Q: An arginine dominates this site, on a helix at the surface of an Antitoxin Xre/MbcA/ParS-like toxin-binding domain-containing protein from Alcaligenaceae. The binder is a nanobody, and residues are numbered straight along each chain.
Target sequence: MLERSREVTMEEEGWLSVAELTELIGLNSAHPHTELGEWIREWRVFLINHNGINYFPAYGLNHESGWRPREALKSILEIIADTKDGWGLAYWFRSNSSFLGGRRLQDVLAADPELVIAAARDEMEGVPHG
Starting nanobody: QVQLVESGGGLVQAGGSLRLSCTASGRDFSKDPLAWFRQAPGKEREFLATVVEPLGVTYYMDSVKGRFTISRDKGKNTVYLQMDSLKPEDTAVYYCTAINNRQGGKEYWGQGTQVTVSS

The predicted pose of the binder on its target:
Amino acid sequence: MLERSREVTMEEEGWLSVAELTELIGLNSAHPHTELGEWIREWRVFLINHNGINYFPAYGLNHESGWRPREALKSILEIIADTKDGWGLAYWFRSNSSFLGGRRLQDVLAADPELVIAAARDEMEGVPHG
Amino acid sequence: QVQLVESGGGLVQAGGSLRLSCTASGRDFSKDPLAWFRQAPGKEREFLATVVEPLGVTYYMDSVKGRFTISRDKGKNTVYLQMDSLKPEDTAVYYCTAINNRQGGKEYWGQGTQVTVSS
Repeated sequence: MLERSREVTMEEEGWLSVAELTELIGLNSAHPHTELGEWIREWRVFLINHNGINYFPAYGLNHESGWRPREALKSILEIIADTKDGWGLAYWFRSNSSFLGGRRLQDVLAADPELVIAAARDEMEGVPHG
Repeated sequence: QVQLVESGGGLVQAGGSLRLSCTASGRDFSKDPLAWFRQAPGKEREFLATVVEPLGVTYYMDSVKGRFTISRDKGKNTVYLQMDSLKPEDTAVYYCTAINNRQGGKEYWGQGTQVTVSS
């Protein structure tokens, strides 16, 4: 079940290996590996490890700005990262949301990032805080 | 006061191993991303590896992947860098760092520990 869900996630969506992403960043940066490390440390991007390779979600990156993380992604991670690891985030973004009129979170992120941020807040409102 | 203190550096022969430790005080870093950097004489400071506990992932530069392992012990507020198959080009001062993303990305740095790899 888990292995199949991971396979479907990888087949369905554009995921960039660390090698692919650093090559793309490197078109406009002298230090793409260092920048990527900084983005990860700063919660600007998330990743999954699949069969020993790190992959990054293309939907979280803005190819028009040199493949830099979308600003909304940091806001989302600040809200939800304590409850989900990288695969948990990947599944969450892939899911259809009635909050978004049945659209997938990953499909809305570029066009209406504030709606996805609101969905993350809504997800956390359902978690007991004592 | 918040402090990071590295230890475990020293002189080692090529092909050998060292384990660096970095112990934090003044703040619980259990949920902060932690990282190792190094700086060789006359070179820019180089990012090596990070462990990002909120995301459950590690990330390594290609130059050290497979030879170095970053890990943490949350109970001791400590991050480690296990360095295997050391080469003379690994000679540098090694720094640990933490970043507090909940306070605007404030960075904390240790004073560094010297690693010298002889041929």
How does the nanobody meet that arginine?

A: The arginine is the target's R41, and much of the nanobody gathers around it. Binder P33, F37, T50 and I99 pack on it, E107 forms a salt bridge with it, and T97 and N101 hydrogen-bond to it. Nearby, binder Y59 covers target V18, L36, G37 and I40, while L55 reaches target F46. All of this comes from modelled structures, and every effect on binding is a computed estimate that no experiment has tested.

Q: Take a double mutant first: P33D in CDR1 with R102Y in CDR3. What happens?

A: Predicted binding is much weaker, so the incumbent stays. P33 packs on target R41, while R102 packs on W43 and pairs with the acidic D82. The model finds no reliable placement for the mutant, so there are no new contacts to compare. Tyrosine cannot keep R102's charge pairing, which may contribute, but the two mutations cannot be separated.

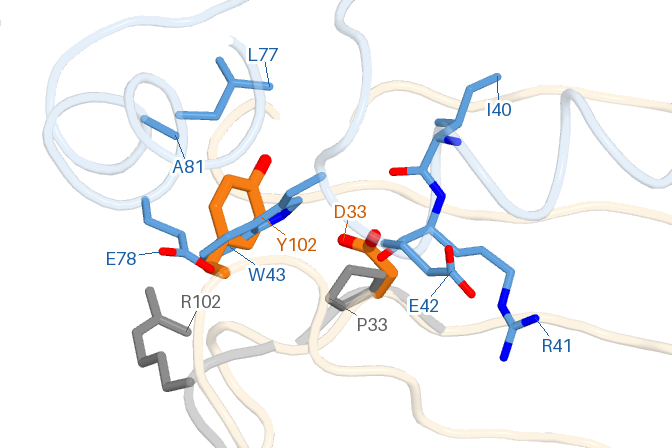
P33D and R102Y laid onto the earlier design's pose, near target R41, W43 and A81, with old side chains gray, new ones orange and target residues blue. Only one of the repeated predictions is pictured each time, with dashes for its possible hydrogen bonds; a bond that most other predictions lack is treated as absent in the text.

Q: What about N101R, also in CDR3?

A: It is predicted to be very damaging, and N101 stays. The asparagine's side chain hydrogen-bonds to the backbone of target R41 and packs on E42 and W43. The arginine mutant has no dependable modelled pose. A likely factor is the added positive charge so close to R41.

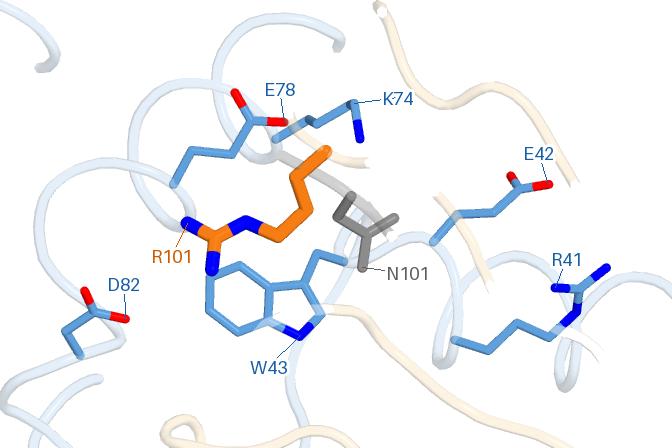
N101R beside target R41, E42 and W43.

Q: And L55V in CDR2 together with N101K in CDR3?

A: There is a large predicted loss, and neither mutation is kept. L55 packs on target F46, and its backbone hydrogen-bonds with that of G86; N101 has the R41, E42 and W43 contacts already described. The model cannot place this mutant with confidence. Valine is smaller than leucine and lysine adds positive charge, so either could hurt, and the pair does not show which does.

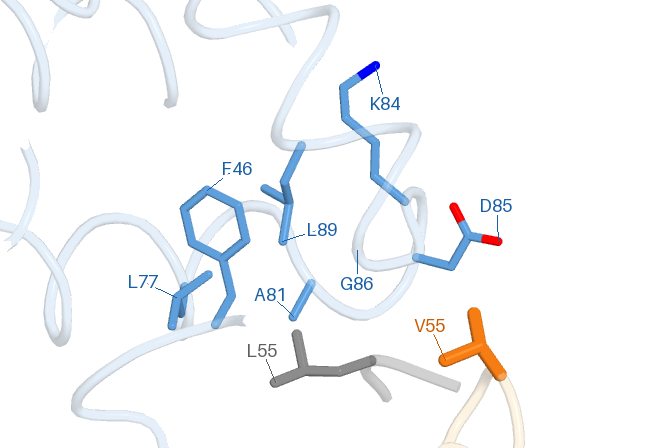
L55V laid onto the earlier design's pose, near target F46, L77, G86 and L89.

Q: Next is Y59V, at the end of CDR2.

A: Predicted affinity is far lower, and the tyrosine remains. Y59 spreads over target V18, L36, G37 and I40, a largely greasy patch of helix. No trustworthy pose emerges for the mutant. Valine is much smaller and has no ring, so it probably leaves much of that patch uncovered.

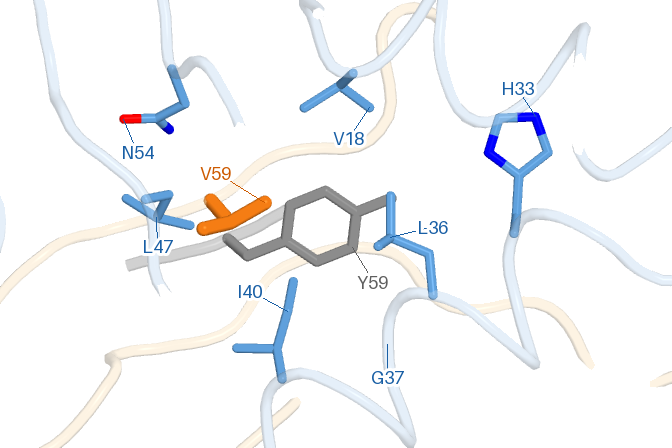
Y59V over target V18, L36, G37 and I40.

Q: How does I99F in CDR3 fare?

A: It is predicted to bind much worse, so I99 stays in the incumbent. The isoleucine packs on target R41 and E42. With phenylalanine, the modelled complex is too uncertain to read. A rigid aromatic ring may sit poorly between two charged residues, but the contacts do not settle the matter.

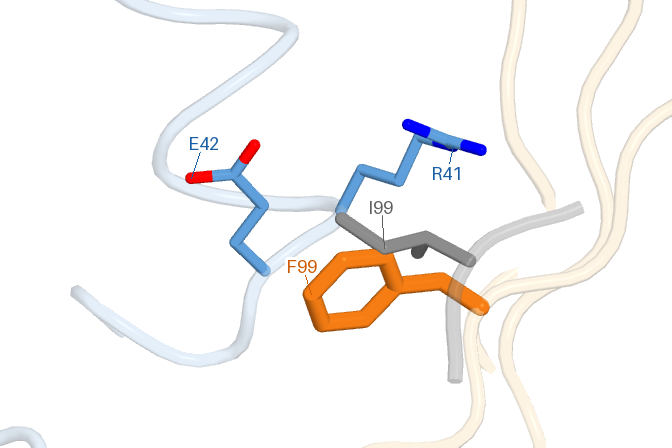
I99F beside target R41 and E42.

Q: What if the same position becomes arginine, with its neighbor changed too: I99R and N100D?

A: Predicted binding is stronger, and both mutations enter the incumbent. I99 packs on target R41 and E42; R99 packs on E42, where opposite charges plausibly help. Position 100 has no steady target contact before or after. Elsewhere, the backbone of binder E53 gains a hydrogen bond to W43, while T97 loses its bond to R41. The gain belongs to the pair, since neither mutation is tested alone.

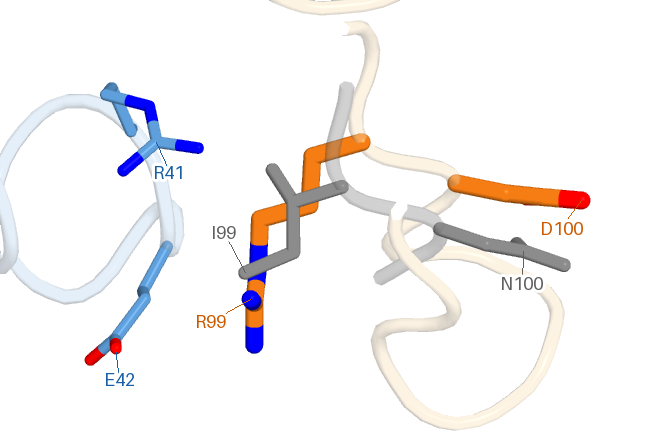
I99R and N100D near target R41 and E42.

Q: With R99 and D100 in place, what does L55W do?

A: It brings a predicted gain, and W55 joins the incumbent. L55 packs only on target F46, whereas W55 packs on W43, V45, F46, L77, D85 and L89. The backbone hydrogen bond with G86 is kept. The large aromatic side chain probably buries more of this mostly hydrophobic pocket.

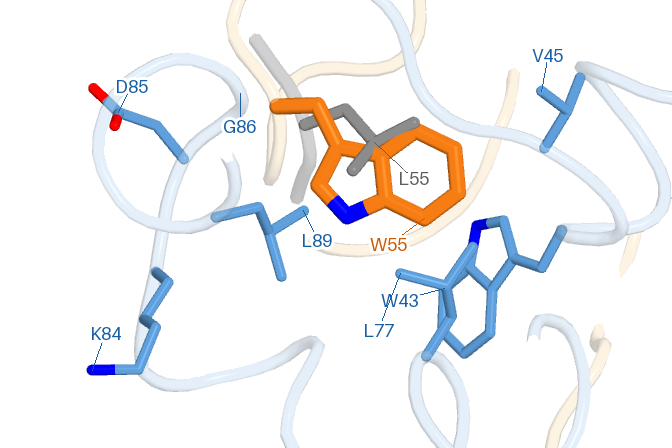
L55W among target W43, V45, L77, G86 and L89.

Q: Now Y59I, on that incumbent?

A: The predicted loss is large, and Y59 stays. Here the tyrosine packs on target V18, L36, G37 and I40, and its side chain hydrogen-bonds to the backbone of H33. I59 keeps only the I40 contact. Binder F37 and T50 also come away from R41. Isoleucine is greasy, but it lacks the ring's reach and the hydroxyl group.

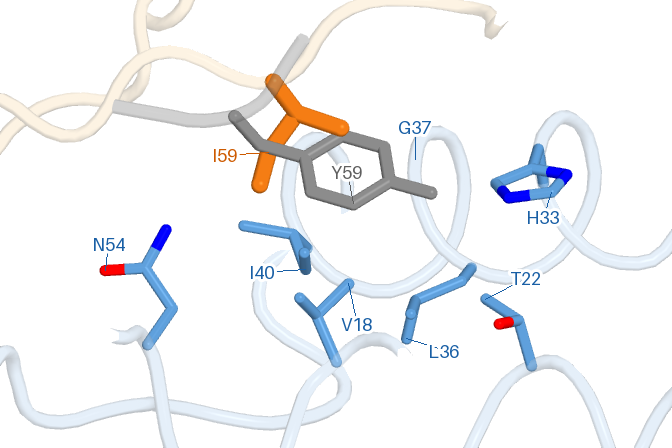
Y59I near target V18, H33, L36, G37 and I40.

Q: And N101W in CDR3?

A: Predicted affinity is essentially unchanged, so N101 is retained. The asparagine's hydrogen bond to the R41 backbone disappears, and W101 packs on target W43 and D82 instead. Binder R102 loses its salt bridge with D82, while K31 now packs on that aspartate and T97 hydrogen-bonds to R41. The new contacts seem to offset the lost ones.

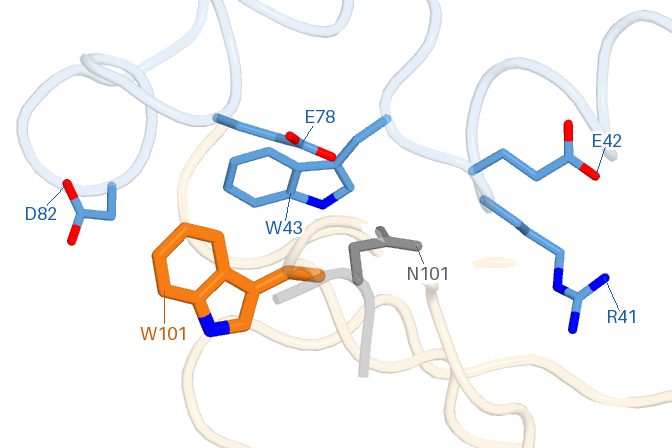
N101W near target R41, E42, W43 and D82.

Q: Does T50Y, in CDR2, change anything?

A: Yes, it is predicted to be very damaging, and T50 stays. Threonine packs on target R41; tyrosine packs on both R41 and I40. The extra contact therefore does not explain the loss. Crowding by the much larger side chain is one possibility, and binder R99 also ends up close to R41, which has the same charge.

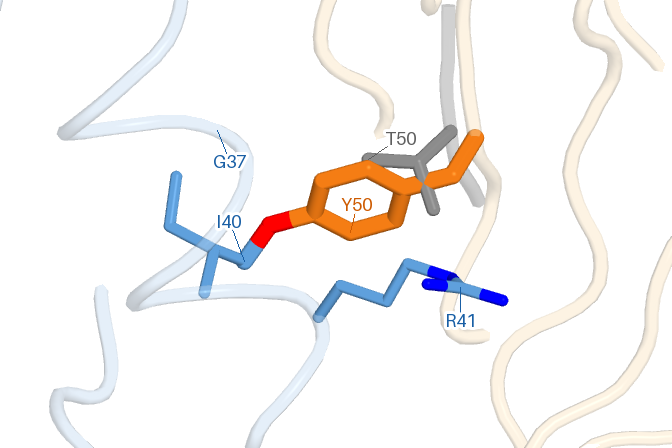
T50Y beside target G37, I40 and R41.

Q: Position 55 comes up again, this time as W55H.

A: Predicted binding is weaker, and W55 stays. The tryptophan's contacts with W43, V45, F46, L77, D85 and L89 shrink to a slight touch on D85, and the backbone hydrogen bond with G86 is gone. Histidine is smaller and more polar, so it is probably a poor match for a greasy pocket.

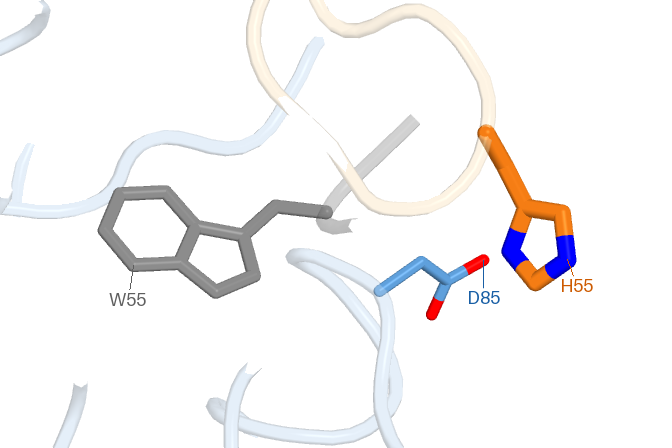
W55H near target D85, with the old binder laid onto the new pose.

Q: What about its neighbor, P54T?

A: This mutant is predicted to bind better, and T54 enters the incumbent. P54 only grazes target A81, K84 and D85, while T54 packs on D82. Binder K31 also packs on D82, and V57 adds I48. Losing proline's rigid ring may let the loop settle closer, though the contacts cannot prove it.

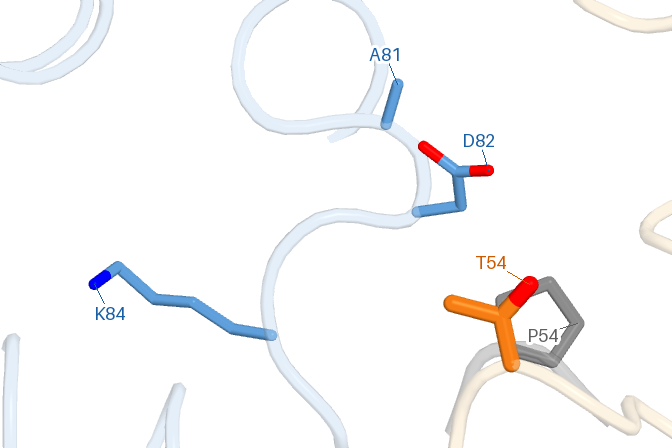
P54T near target A81, D82 and K84.

Q: And Y59G, which removes the side chain altogether?

A: Predicted affinity is much lower, and Y59 remains. The contacts with V18, L36, G37 and I40 vanish along with the hydrogen bond to the H33 backbone, leaving G59 a faint touch on N54. Glycine has no side chain to cover the patch, which is probably the main cost.

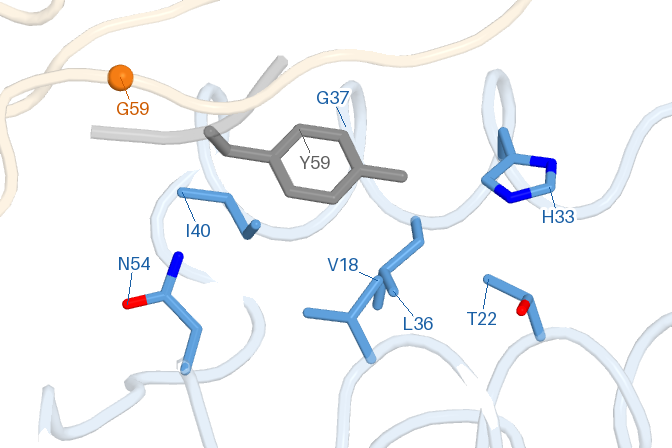
Y59G near target V18, H33, L36, G37, I40 and N54.

Q: How about T97I in CDR3?

A: It is predicted to be tolerated, with no clear change, so T97 is kept. Either side chain makes only marginal contact with target R41. With so little resting on this position, swapping a polar group for a greasy one probably matters little.

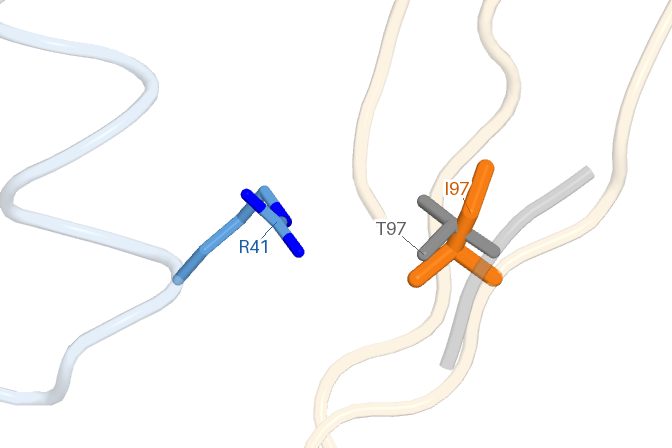
T97I beside target R41.

Q: Then a pair, A35K in CDR1 with V57I in CDR2?

A: Predicted binding is much weaker, and neither mutation is carried forward. A35 lightly touches target R41, while V57 packs on L47 and I48. The mutant's pose is too uncertain to interpret. Lysine would bring positive charge toward R41, a plausible problem, but the pair does not isolate it from V57I.

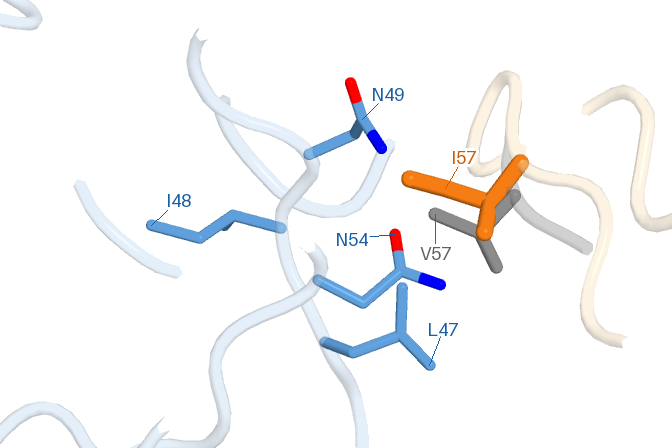
V57I near target L47, I48, N49 and N54.

Q: And D28T in CDR1 with T54V in CDR2?

A: There is no real predicted change, so D28 and T54 stay. Position 28 has no steady target contact either way, and position 54 packs on target D82 as threonine or valine. The two side chains are similar in size, so threonine's hydroxyl appears dispensable, though the double mutant leaves some doubt.

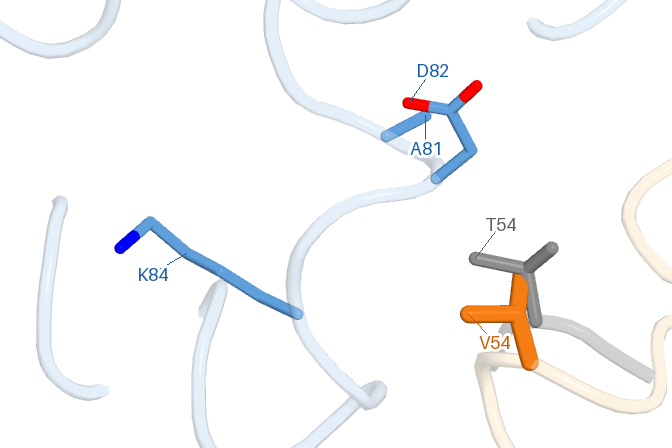
T54V near target A81, D82 and K84.

Q: P33 returns on its own, as P33R.

A: It comes with a large predicted loss, and P33 stays. Both proline and arginine pack on target R41 and W43, but the surroundings change: N101 loses its hydrogen bond to the R41 backbone, and R102 leaves W43. A long, positively charged side chain beside R41 is probably unwelcome.

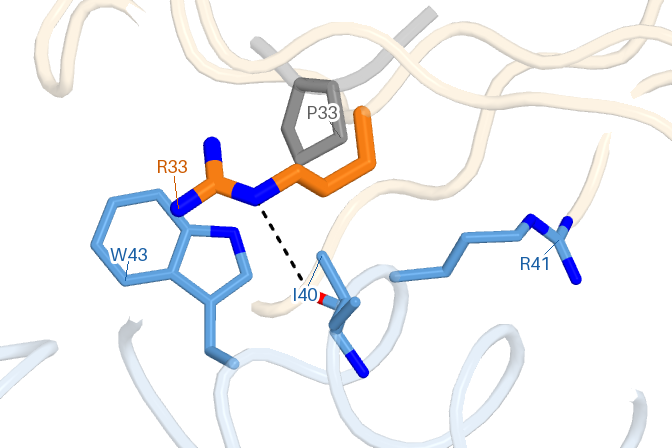
P33R near target I40, R41 and W43.

Q: And Y59V, now on the improved incumbent?

A: It is predicted to bind worse, and Y59 stays. V59 keeps the I40 contact but loses V18, L36, G37 and the hydrogen bond to the H33 backbone. Binder F47 and T50 also shift off R41. Again, valine is probably too small for the patch.

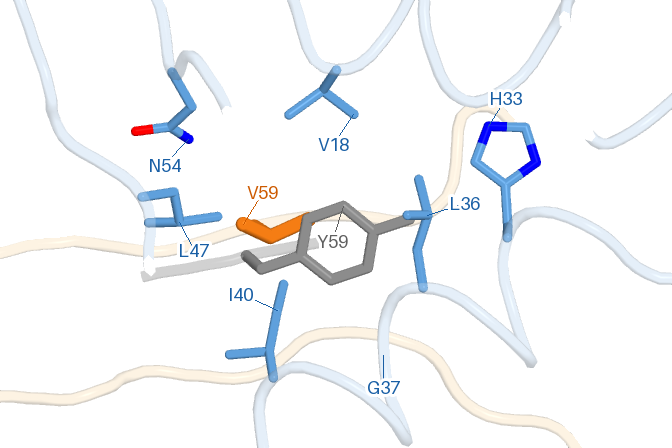
Y59V near target V18, H33, L36, G37 and I40.

Q: Which design stands as the best?

A: The incumbent with P54T, L55W, I99R and N100D, which is predicted to bind far better than the start.
Best design: QVQLVESGGGLVQAGGSLRLSCTASGRDFSKDPLAWFRQAPGKEREFLATVVETWGVTYYMDSVKGRFTISRDKGKNTVYLQMDSLKPEDTAVYYCTARDNRQGGKEYWGQGTQVTVSS

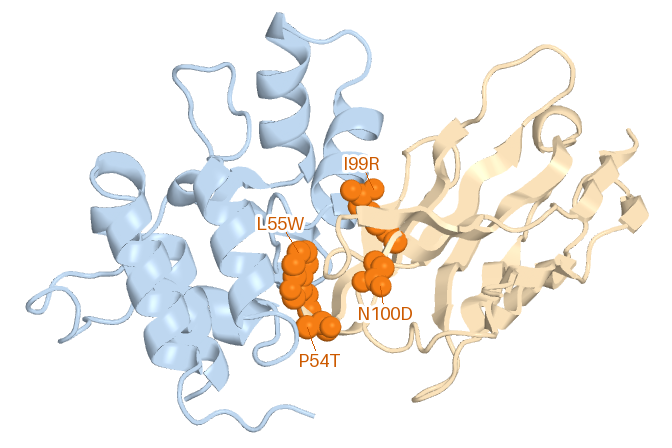
The whole final complex, with the target pale blue, the binder pale orange and the side chains that differ from the start as orange spheres.

Q: So what does this target want from a binder?

A: The predictions favor a large aromatic side chain at two places. Position 59 needs tyrosine to cover V18, L36, G37 and I40 and to reach the H33 backbone; valine, isoleucine and glycine all lose. Position 55 favors tryptophan in the pocket lined by W43, V45, F46, L77 and L89, with histidine clearly worse.

Around R41, they favor compact side chains at 33 and 50: proline and threonine outdo the larger replacements tried alone. Avoid adding positive charge at 33 or 101. Asparagine and tryptophan are about equal at 101, while arginine is costly. Position 99 is subtler: arginine there, facing E42, comes with a gain, but only alongside N100D, and phenylalanine is costly.

At 54, a small branched side chain against D82 looks better than proline. Position 97 matters little. E107's salt bridge with R41 and T58's backbone hydrogen bond to N54 persist in the best model, but neither residue is varied, so their importance remains open.